Target, the head-tail connector protein of Enterococcus casseliflavus: MDLNEIKNYLRVDHSFDDTLLTTLKKVAEEYVYSAIELKNVQDSRFDLAVLLLIGHFYSNRSATTGENISSLPLGVTSLIHQLRGLGSDT

Starting antibody Fv, numbered sequentially along each chain: VH: EVQLVESGGDLVKPGGSLKLSCAASGFTFSDYWMSWVRQTPDKRLEWVATISSDGSYTYYPDSVKGRFTISRDNAKNTLYLQMSSLKSEDSAMYYCARNLFPFMAAFAYWGQGTLVTVSA VL: DIVMTQSPSSLTVTAGEKVTMSCTSSQSKKSKKPRHVIVTWYQQKPGQPPKVLIYWDVMRASGVPDRFTGSGSGTDFTLTISSVQAEDLAVYYCQNNYISSPTFGGGTKLELK

Structure prediction before any mutation:
């Protein structure tokens, strides 16, 4: 998933936040990998969880050390649960 | 106002045991991941343990794994660290910390600490 | 394990000067590939616990003055104080954010002349 795909999903039509979005992608990927305890997952649920997290972090980027950013969207929690199941079978 | 107050630090002999407590207030304790971080006399910082908001995930470095147990009581807004088989290397100021995010070890708020000294 | 190396270990500067300190991640011995990390910066004043300044490499925590800027990526990170104030005297620590192996740098002590 590249930066242009992320920007299209978030409806960002400028380049001012490109560095921020690149950082948020890195953060979201590490979050999901840590939560599922798997590496190199090639599954659309991983990509969607990452994308939902980027959107969440981007929308709440001014909420620091705070409550809004620590709450996960319900879709992310469900996707993490499903992805952890892959580790058990594979 | 977020407040984290540690207690239970003491002077103990090697091989001894000690249980630390952290009383949390000013936030919904059950929503947050919590950690213990220690600072040794030479001022180095070392992560000690992390527990998820509902207690279902725990993480430890190899240096304390099997000797230390992190736990929490969400009804009492209290975080705990049970320490056993204490070594001189465990001498430090122990801080209670609130994690910034689930599954990440970034510590947004820290208590004032409780001192543990392990000495013969 | 990920090793966080900070430099310099101490700085002595005049109030109002720009200060830059660095933090570099490396893998200690089990892998020859560099481990890219996400970094948090902390400030610790004498007699106080550490306080978060910068998270996710570049994001200022709430209440942190604009003079503090985090930058860098991959394995090389920088904390910059654009105009040092007296209240900035502290030790500054960087830390990798991995849940299973978070490690701290050795710190950079900032002093005023």
């Amino acid at each position: 998933m590249d930066l242009n795909e992320i920007k299209n999903y978030l409806r960002v039509d400028h380049s001012f936040d490109d560095t921020l979005l690149t950082t948020l992608k890195k953060v979201a990927e590490e979050y999901v990998y840590s939560a599922i305890e798997l590496k190199n997952v090639q599954d659309s649920r991983f990509d969607l969880a990452v994308l939902l997290l980027i959107g969440h972090f981007y929308s709440n980027r001014s909420a620091t050390t705070g409550e809004n950013i620590s709450s996960l969207p319900l879709g992310v929690t469900s996707l993490i649960h499903q992805l952890r199941g892959l580790g058990s079978d594979t | 106002e977020v407040q984290l107050v540690e207690s239970g630090g003491d002077l103990v002999k090697p091989g001894g045991s000690l249980k630390l407590s952290c009383a949390a207030s000013g936030f919904t304790f059950s929503d947050y991941w919590m950690s213990w971080v220690r600072q040794t006399p030479d001022k180095r910082l070392e992560w000690v343990a992390t527990i998820s908001s509902d207690g279902s995930y725990t993480y430890y470095p190899d240096s304390v794994k099997g000797r230390f147990t992190i736990s929490r009581d969400n009804a009492k807004n209290t975080l705990y660290l049970q320490m056993s088989s204490l070594k001189s290397e465990d001498s430090a100021m122990y801080y209670c910390a609130r994690n910034l995010f689930p599954f990440m070890a970034a510590f947004a708020y820290w208590g004032q600490g409780t001192l543990v000294t392990v000495s013969a | 394990d990920i090793v966080m190396t900070q430099s310099p270990s101490s700085l002595t500067v005049t109030a109002g000067e720009k200060v830059t300190m660095s933090c570099t991640s490396s893998q200690s011995k089990k892998s020859k590939k560099p481990r890219h990390v996400i970094v948090t910066w902390y400030q610790q004043k004498p007699g106080q616990p550490p306080k978060v300044l910068i998270y996710w490499d570049v994001m200022r925590a709430s209440g942190v003055p604009d003079r503090f800027t985090g930058s860098g990526s991959g394995t090389d990170f920088t904390l910059t104080i654009s105009s040092v104030q007296a209240e900035d005297l502290a030790v500054y620590y960087c830390q990798n954010n991995y849940i299973s192996s978070p490690t701290f740098g050795g710190g950079t002590k900032l002093e005023l002349k």

All structures were generated computationally, and the effects on binding were predicted from them, not measured.

Variant light-chain p.Tyr55Phe + p.Ile99Leu | predicted affinity against the start: DOWN. Light-chain Tyr55, in the framework, had grazed target Arg61, Ala63 and Thr64, while Ile99 in CDR-L3 had just reached target Ser34. Removing a hydroxyl and moving a methyl branch were conservative changes, yet the variant could not be placed reliably. The faint original contacts did not explain the loss.

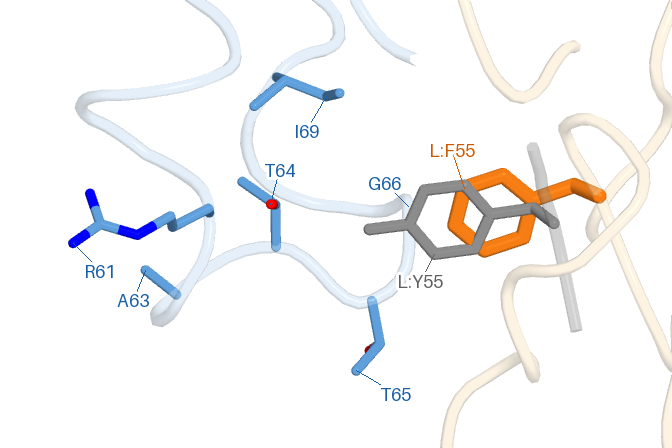
Light-chain p.Tyr55Phe near target Arg61, Ala63 and Thr64, with the old side chain gray, the new one orange and target residues blue. Throughout, dashed lines are the polar contacts of just the one model drawn; the text counts only contacts that most of the models share.

There was reason to expect that heavy-chain p.Met104Ala + light-chain p.Ile99Thr made binding much weaker. Met104 in CDR-H3 had rested against target Val27, Glu30 and Tyr31, a helical surface that alanine was probably too short to cover. No dependable pose emerged, and the cost of the more polar light-chain residue could not be separated out.

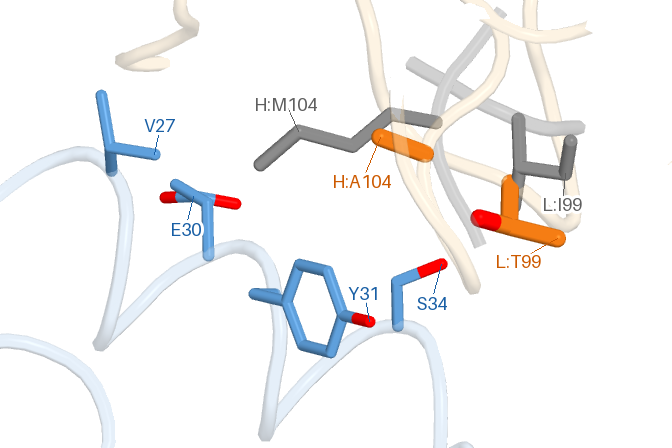
Heavy-chain p.Met104Ala + light-chain p.Ile99Thr, with target Val27, Glu30, Tyr31 and Ser34.

The heavy-chain p.Phe101Arg + p.Phe103Asp variant probably bound less strongly, according to the prediction. In CDR-H3, Phe101 had met target Ile69, and Phe103 had covered target Tyr31, Ser34 and Ala35. Burying charges on this uncharged patch would mean stripping away their water, a plausible penalty, although the new arrangement remained uncertain.

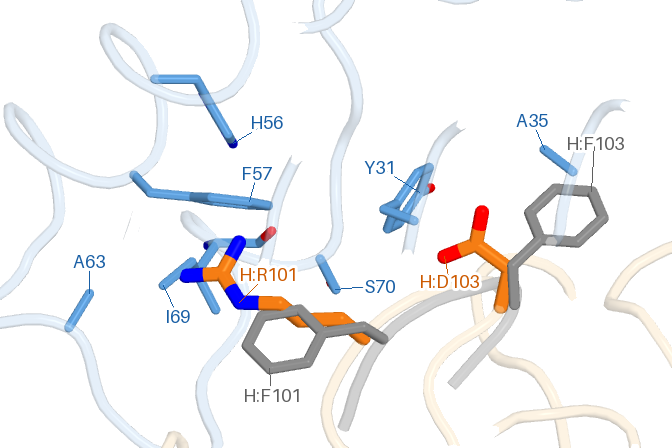
Heavy-chain p.Phe101Arg + p.Phe103Asp overlaid on the earlier pose, near target Tyr31, Ala35, Phe57 and Ile69.

One would have expected heavy-chain p.Tyr57Asn + light-chain p.Ile38Phe to bind more weakly than the incumbent, still the starting design. Tyr57 in CDR-H2 had lain against target Arg84 and hydrogen-bonded to it; Ile38 in CDR-L1 had fitted against target Lys26, Val27 and Glu30. Asparagine may have been too short or phenylalanine too bulky, but there was no trustworthy pose to inspect.

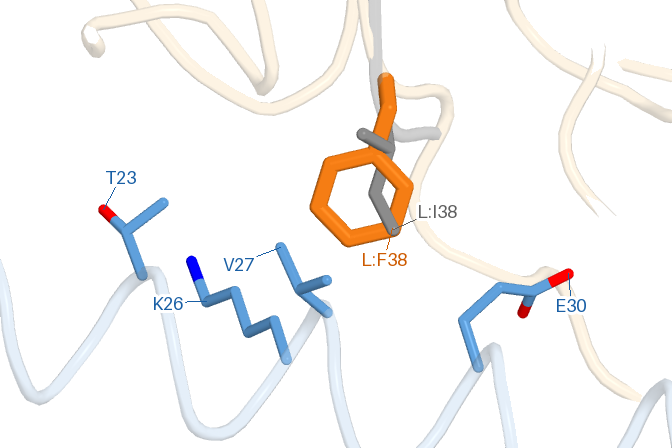
Light-chain p.Ile38Phe beside target Thr23, Lys26, Val27 and Glu30.

Checked heavy-chain p.Pro102Glu + p.Ala108Thr in silico; it looked like an upgrade. In CDR-H3, Glu102 kept proline's contact with target Tyr31 and added a hydrogen bond, while Thr108 settled against target Thr65, which alanine had only brushed. Neighboring heavy-chain Phe101 gained target Tyr31 and Phe57, though some other packing was lost. Replacing the rigid proline may have let the loop adjust, but neither change was tested alone. Both entered the incumbent.

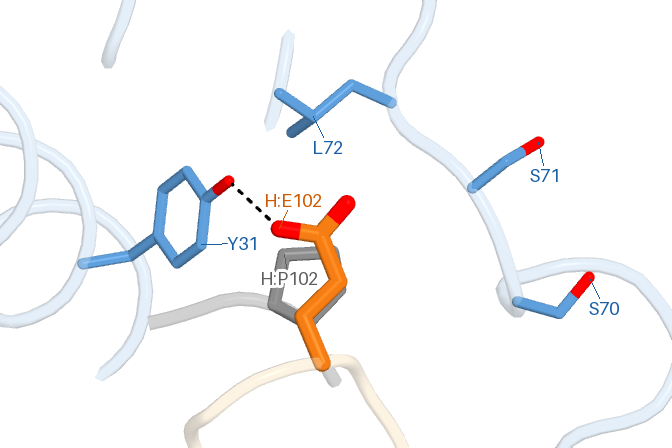
Heavy-chain p.Pro102Glu with target Tyr31, Ser70, Ser71 and Leu72.

Variant heavy-chain p.Met104Ile + light-chain p.Arg35Ala | predicted affinity: sharply DOWN. Heavy-chain Met104 had covered target Glu30 and Tyr31, whereas isoleucine only skimmed target Val27. In CDR-L1, alanine gave up arginine's faint contacts with target Glu30 and Tyr33. The pose moved, and heavy-chain Arg98 lost its salt bridge to target Glu67. As with alanine earlier, the result suggested a need for methionine's long, flexible chain, though each test included another change.

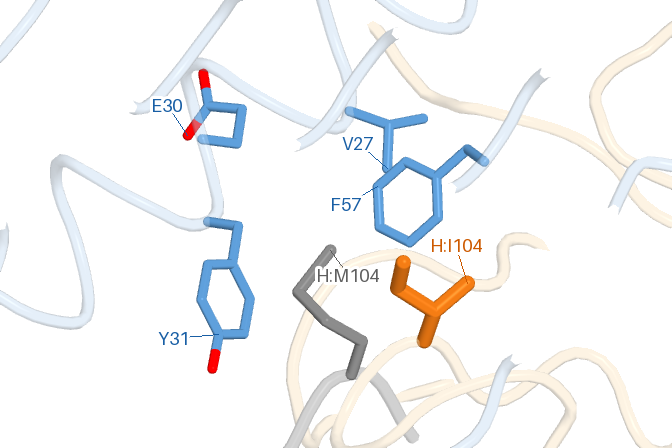
Heavy-chain p.Met104Ile among target Val27, Glu30, Tyr31 and Phe57.

There was reason to expect that light-chain p.Trp56Tyr weakened binding greatly. This CDR-L2 tryptophan had spanned target Leu24, Val27, Phe57 and Ile69; tyrosine retained only Val27. The salt bridge to target Glu67 also disappeared. Since the change stood alone, it was good evidence that the smaller, more polar ring suited this broad hydrophobic patch poorly.

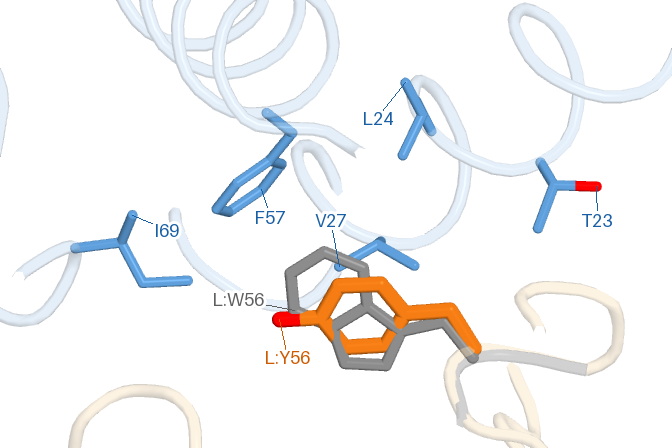
Light-chain p.Trp56Tyr facing target Leu24, Val27, Phe57 and Ile69.

The light-chain p.Lys33Tyr variant was predicted to bind more strongly. The CDR-L1 lysine had hovered at the edge of target Lys39, whereas tyrosine lay against target Tyr33 and Leu38. The ring probably supplied useful nonpolar surface, and removing a positive charge near another may have helped. This variant became the incumbent.

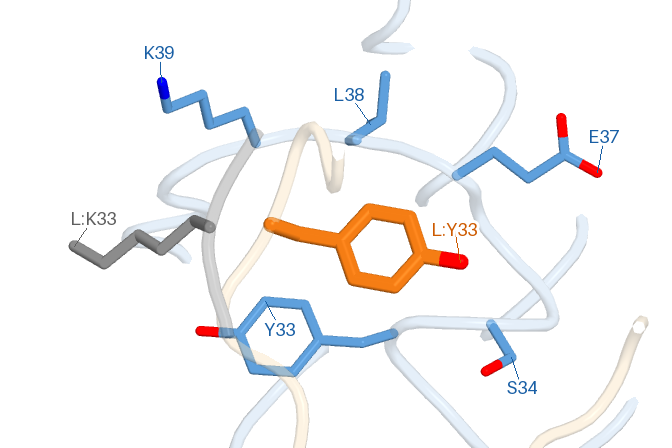
Light-chain p.Lys33Tyr near target Tyr33, Leu38 and Lys39, with the old binder overlaid on the new pose.

One would have expected light-chain p.Tyr33Lys + p.Asn97Ser to bind far more weakly than the incumbent. Restoring lysine erased the packing against target Tyr33 and Leu38, and light-chain His36 lost its hydrogen bond to target Glu29. Position 97 in CDR-L3 made no lasting contact with either side chain, so any added cost there was presumably indirect.

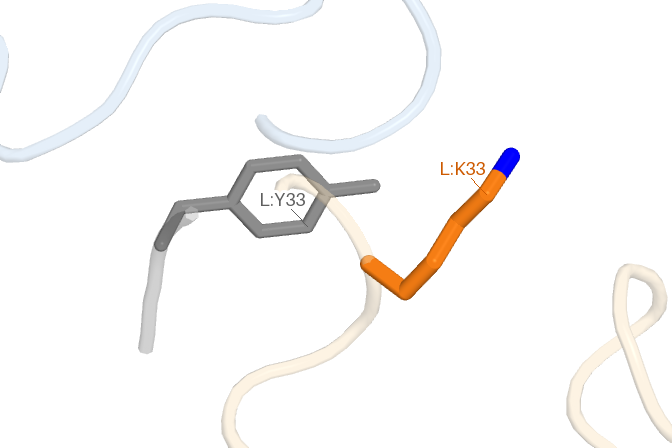
Light-chain p.Tyr33Lys, with the old binder overlaid on the new pose and no target residue near enough to draw.

Checked heavy-chain p.Trp33Ala + p.Phe101Leu in silico; predicted binding improved. Position 33 in CDR-H1 had no persistent target contact before or after. Heavy-chain Leu101 kept target Tyr31 and Phe57 but released Ile69, Ser70 and Leu72. Heavy-chain Leu100 gained a backbone hydrogen bond to target Ser70, and heavy-chain Tyr57 re-engaged target Arg84, while the hydrogen bond from heavy-chain Glu102 and the packing by Thr108 lapsed. Smaller side chains may have allowed better seating, though the contacts did not settle which change mattered. Both were carried forward.

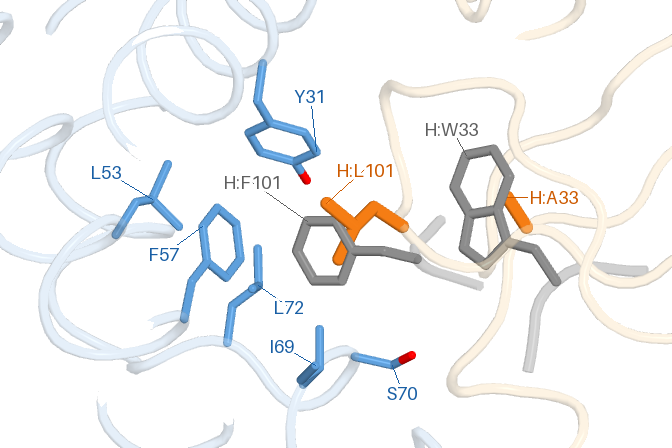
Heavy-chain p.Trp33Ala + p.Phe101Leu, with target Tyr31, Phe57, Ile69, Ser70 and Leu72.

Variant heavy-chain p.Phe103Val + light-chain p.Trp56Val | predicted affinity: steeply DOWN. The phenylalanine had contacted target Tyr31, Ser34, Ala35 and Arg84, and the tryptophan had covered the hydrophobic patch around target Leu24. No reliable placement was found. Valine probably lacked the reach of these rings, consistent with the earlier loss on shrinking light-chain Trp56.

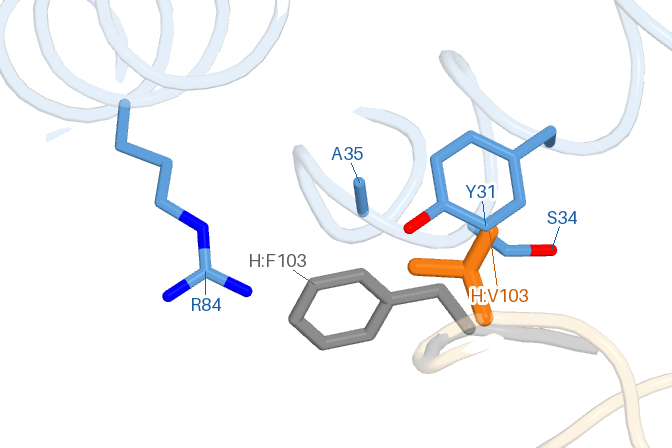
Heavy-chain p.Phe103Val overlaid on the earlier pose, beside target Tyr31, Ser34, Ala35 and Arg84.

There was reason to expect much weaker binding from heavy-chain p.Leu100Asn + p.Leu101Phe. Asparagine only grazed target Asn68 and Ser70, without leucine's backbone hydrogen bond to the latter. The restored phenylalanine regained target Ile69 and Ser70, but light-chain Trp56 lost its hold on that isoleucine. Earlier incumbents had tolerated this phenylalanine, so the large drop may have reflected the asparagine or the pairing.

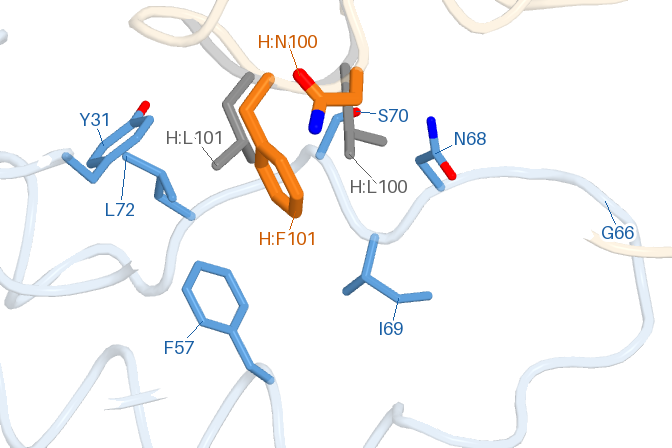
Heavy-chain p.Leu100Asn + p.Leu101Phe near target Tyr31, Phe57, Asn68, Ile69 and Ser70.

As modelled, the heavy-chain p.Arg98Leu + p.Leu100Glu variant probably bound less strongly. In CDR-H3, Leu98 traded a salt bridge with target Glu67 for a glancing contact with target Ile69, and Glu100 no longer held target Ser70. The antibody shifted. Making the loop more negative near a target glutamate was a plausible liability.

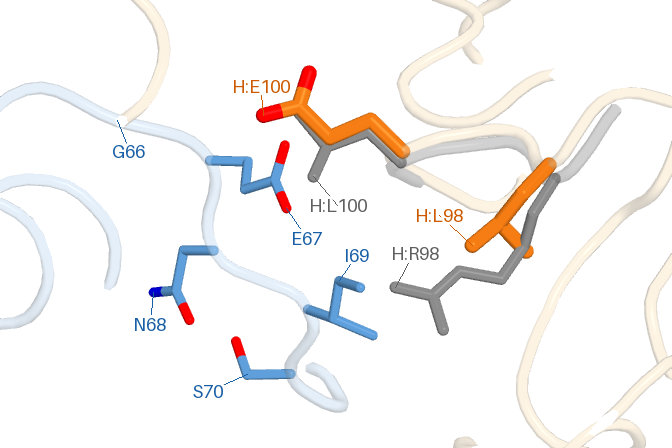
Heavy-chain p.Arg98Leu + p.Leu100Glu alongside target Glu67, Asn68, Ile69 and Ser70.

One would have expected heavy-chain p.Tyr32Asp + p.Phe103Leu to bind less tightly than the incumbent. In CDR-H1, Tyr32 had hydrogen-bonded to target Glu67 and leaned on Ser70; aspartate bonded only to that serine. Heavy-chain Leu103 retained target Tyr31, Ser34 and Ala35 but missed Arg84, which also lost contact with heavy-chain Tyr57. New packing elsewhere apparently did not compensate.

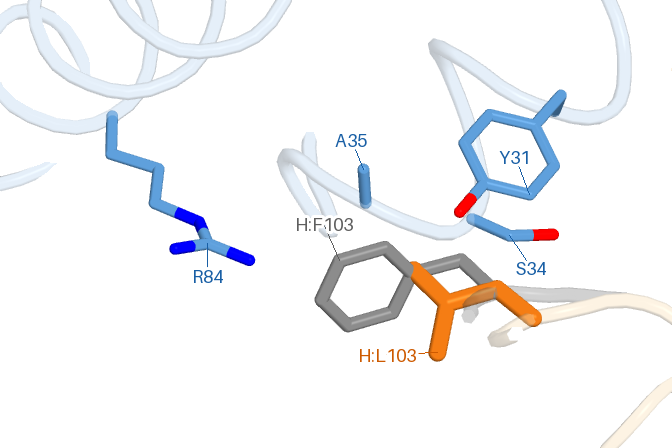
Heavy-chain p.Phe103Leu with target Tyr31, Ser34, Ala35 and Arg84.

Checked heavy-chain p.Tyr57Ile + p.Leu101Gln in silico; it looked like a large downgrade. Isoleucine, lacking tyrosine's ring and hydroxyl, lost both the packing and the hydrogen bond at target Arg84. Glutamine kept target Tyr31 but not Phe57, perhaps because an amide suited that nonpolar ring poorly. The backbone hydrogen bond from heavy-chain Leu100 to target Ser70 also vanished, and the incumbent stood.

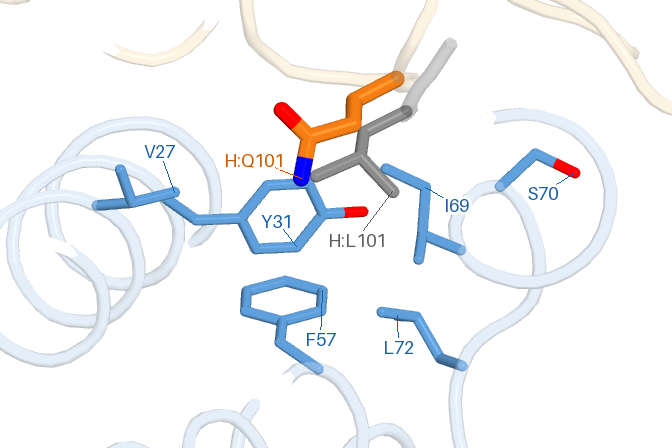
Heavy-chain p.Leu101Gln near target Val27, Tyr31, Phe57 and Ile69.

The best design carried heavy-chain p.Trp33Ala + p.Phe101Leu + p.Pro102Glu + p.Ala108Thr and light-chain p.Lys33Tyr. It was predicted to bind far better than the start, with a confidently modelled interface.

Final sequence: VH: EVQLVESGGDLVKPGGSLKLSCAASGFTFSDYAMSWVRQTPDKRLEWVATISSDGSYTYYPDSVKGRFTISRDNAKNTLYLQMSSLKSEDSAMYYCARNLLEFMAAFTYWGQGTLVTVSA VL: DIVMTQSPSSLTVTAGEKVTMSCTSSQSKKSKYPRHVIVTWYQQKPGQPPKVLIYWDVMRASGVPDRFTGSGSGTDFTLTISSVQAEDLAVYYCQNNYISSPTFGGGTKLELK

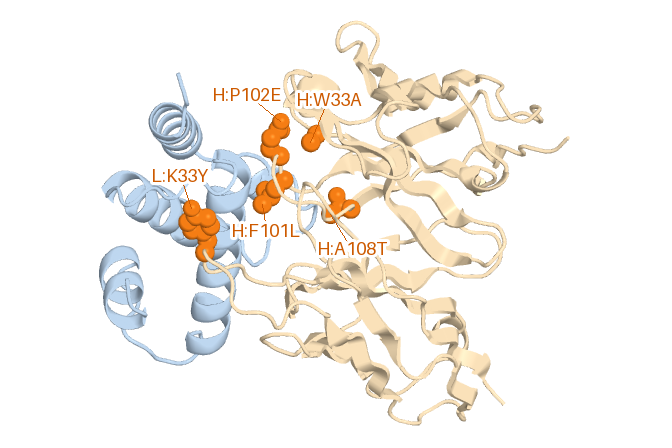
The final complex, with the target pale blue, the binder pale orange and side chains differing from the start as orange spheres.

Overall, the predictions favored broad nonpolar coverage of the target's helices. The clearest evidence was for light-chain Trp56 across target Leu24, Val27, Phe57 and Ile69, and for light-chain Tyr33, which first met target Tyr33 and Leu38 and finally lay against target Asn40. Paired changes suggested surrounding target Tyr31 with a compact hydrophobe at heavy-chain 101, an aromatic ring at 103 and a flexible methionine at 104, while keeping light-chain Ile38 beside target Val27. Heavy-chain Ala33, Glu102 and Thr108 came with improvements but held no steady final contacts.

The favored polar partners were heavy-chain Arg98 and Tyr32 for target Glu67, heavy-chain Tyr57 for target Arg84, and the heavy-chain Leu100 backbone for target Ser70. Light-chain Arg35 and the untested Asp57 supplied opposite charges to target Glu30 and Lys26, respectively. The predictions argued against shrinking the rings at light-chain 56 or heavy-chain 57 and 103, putting polar or charged side chains at heavy-chain 100, 101 or 103, and adding negative charge near target Glu67.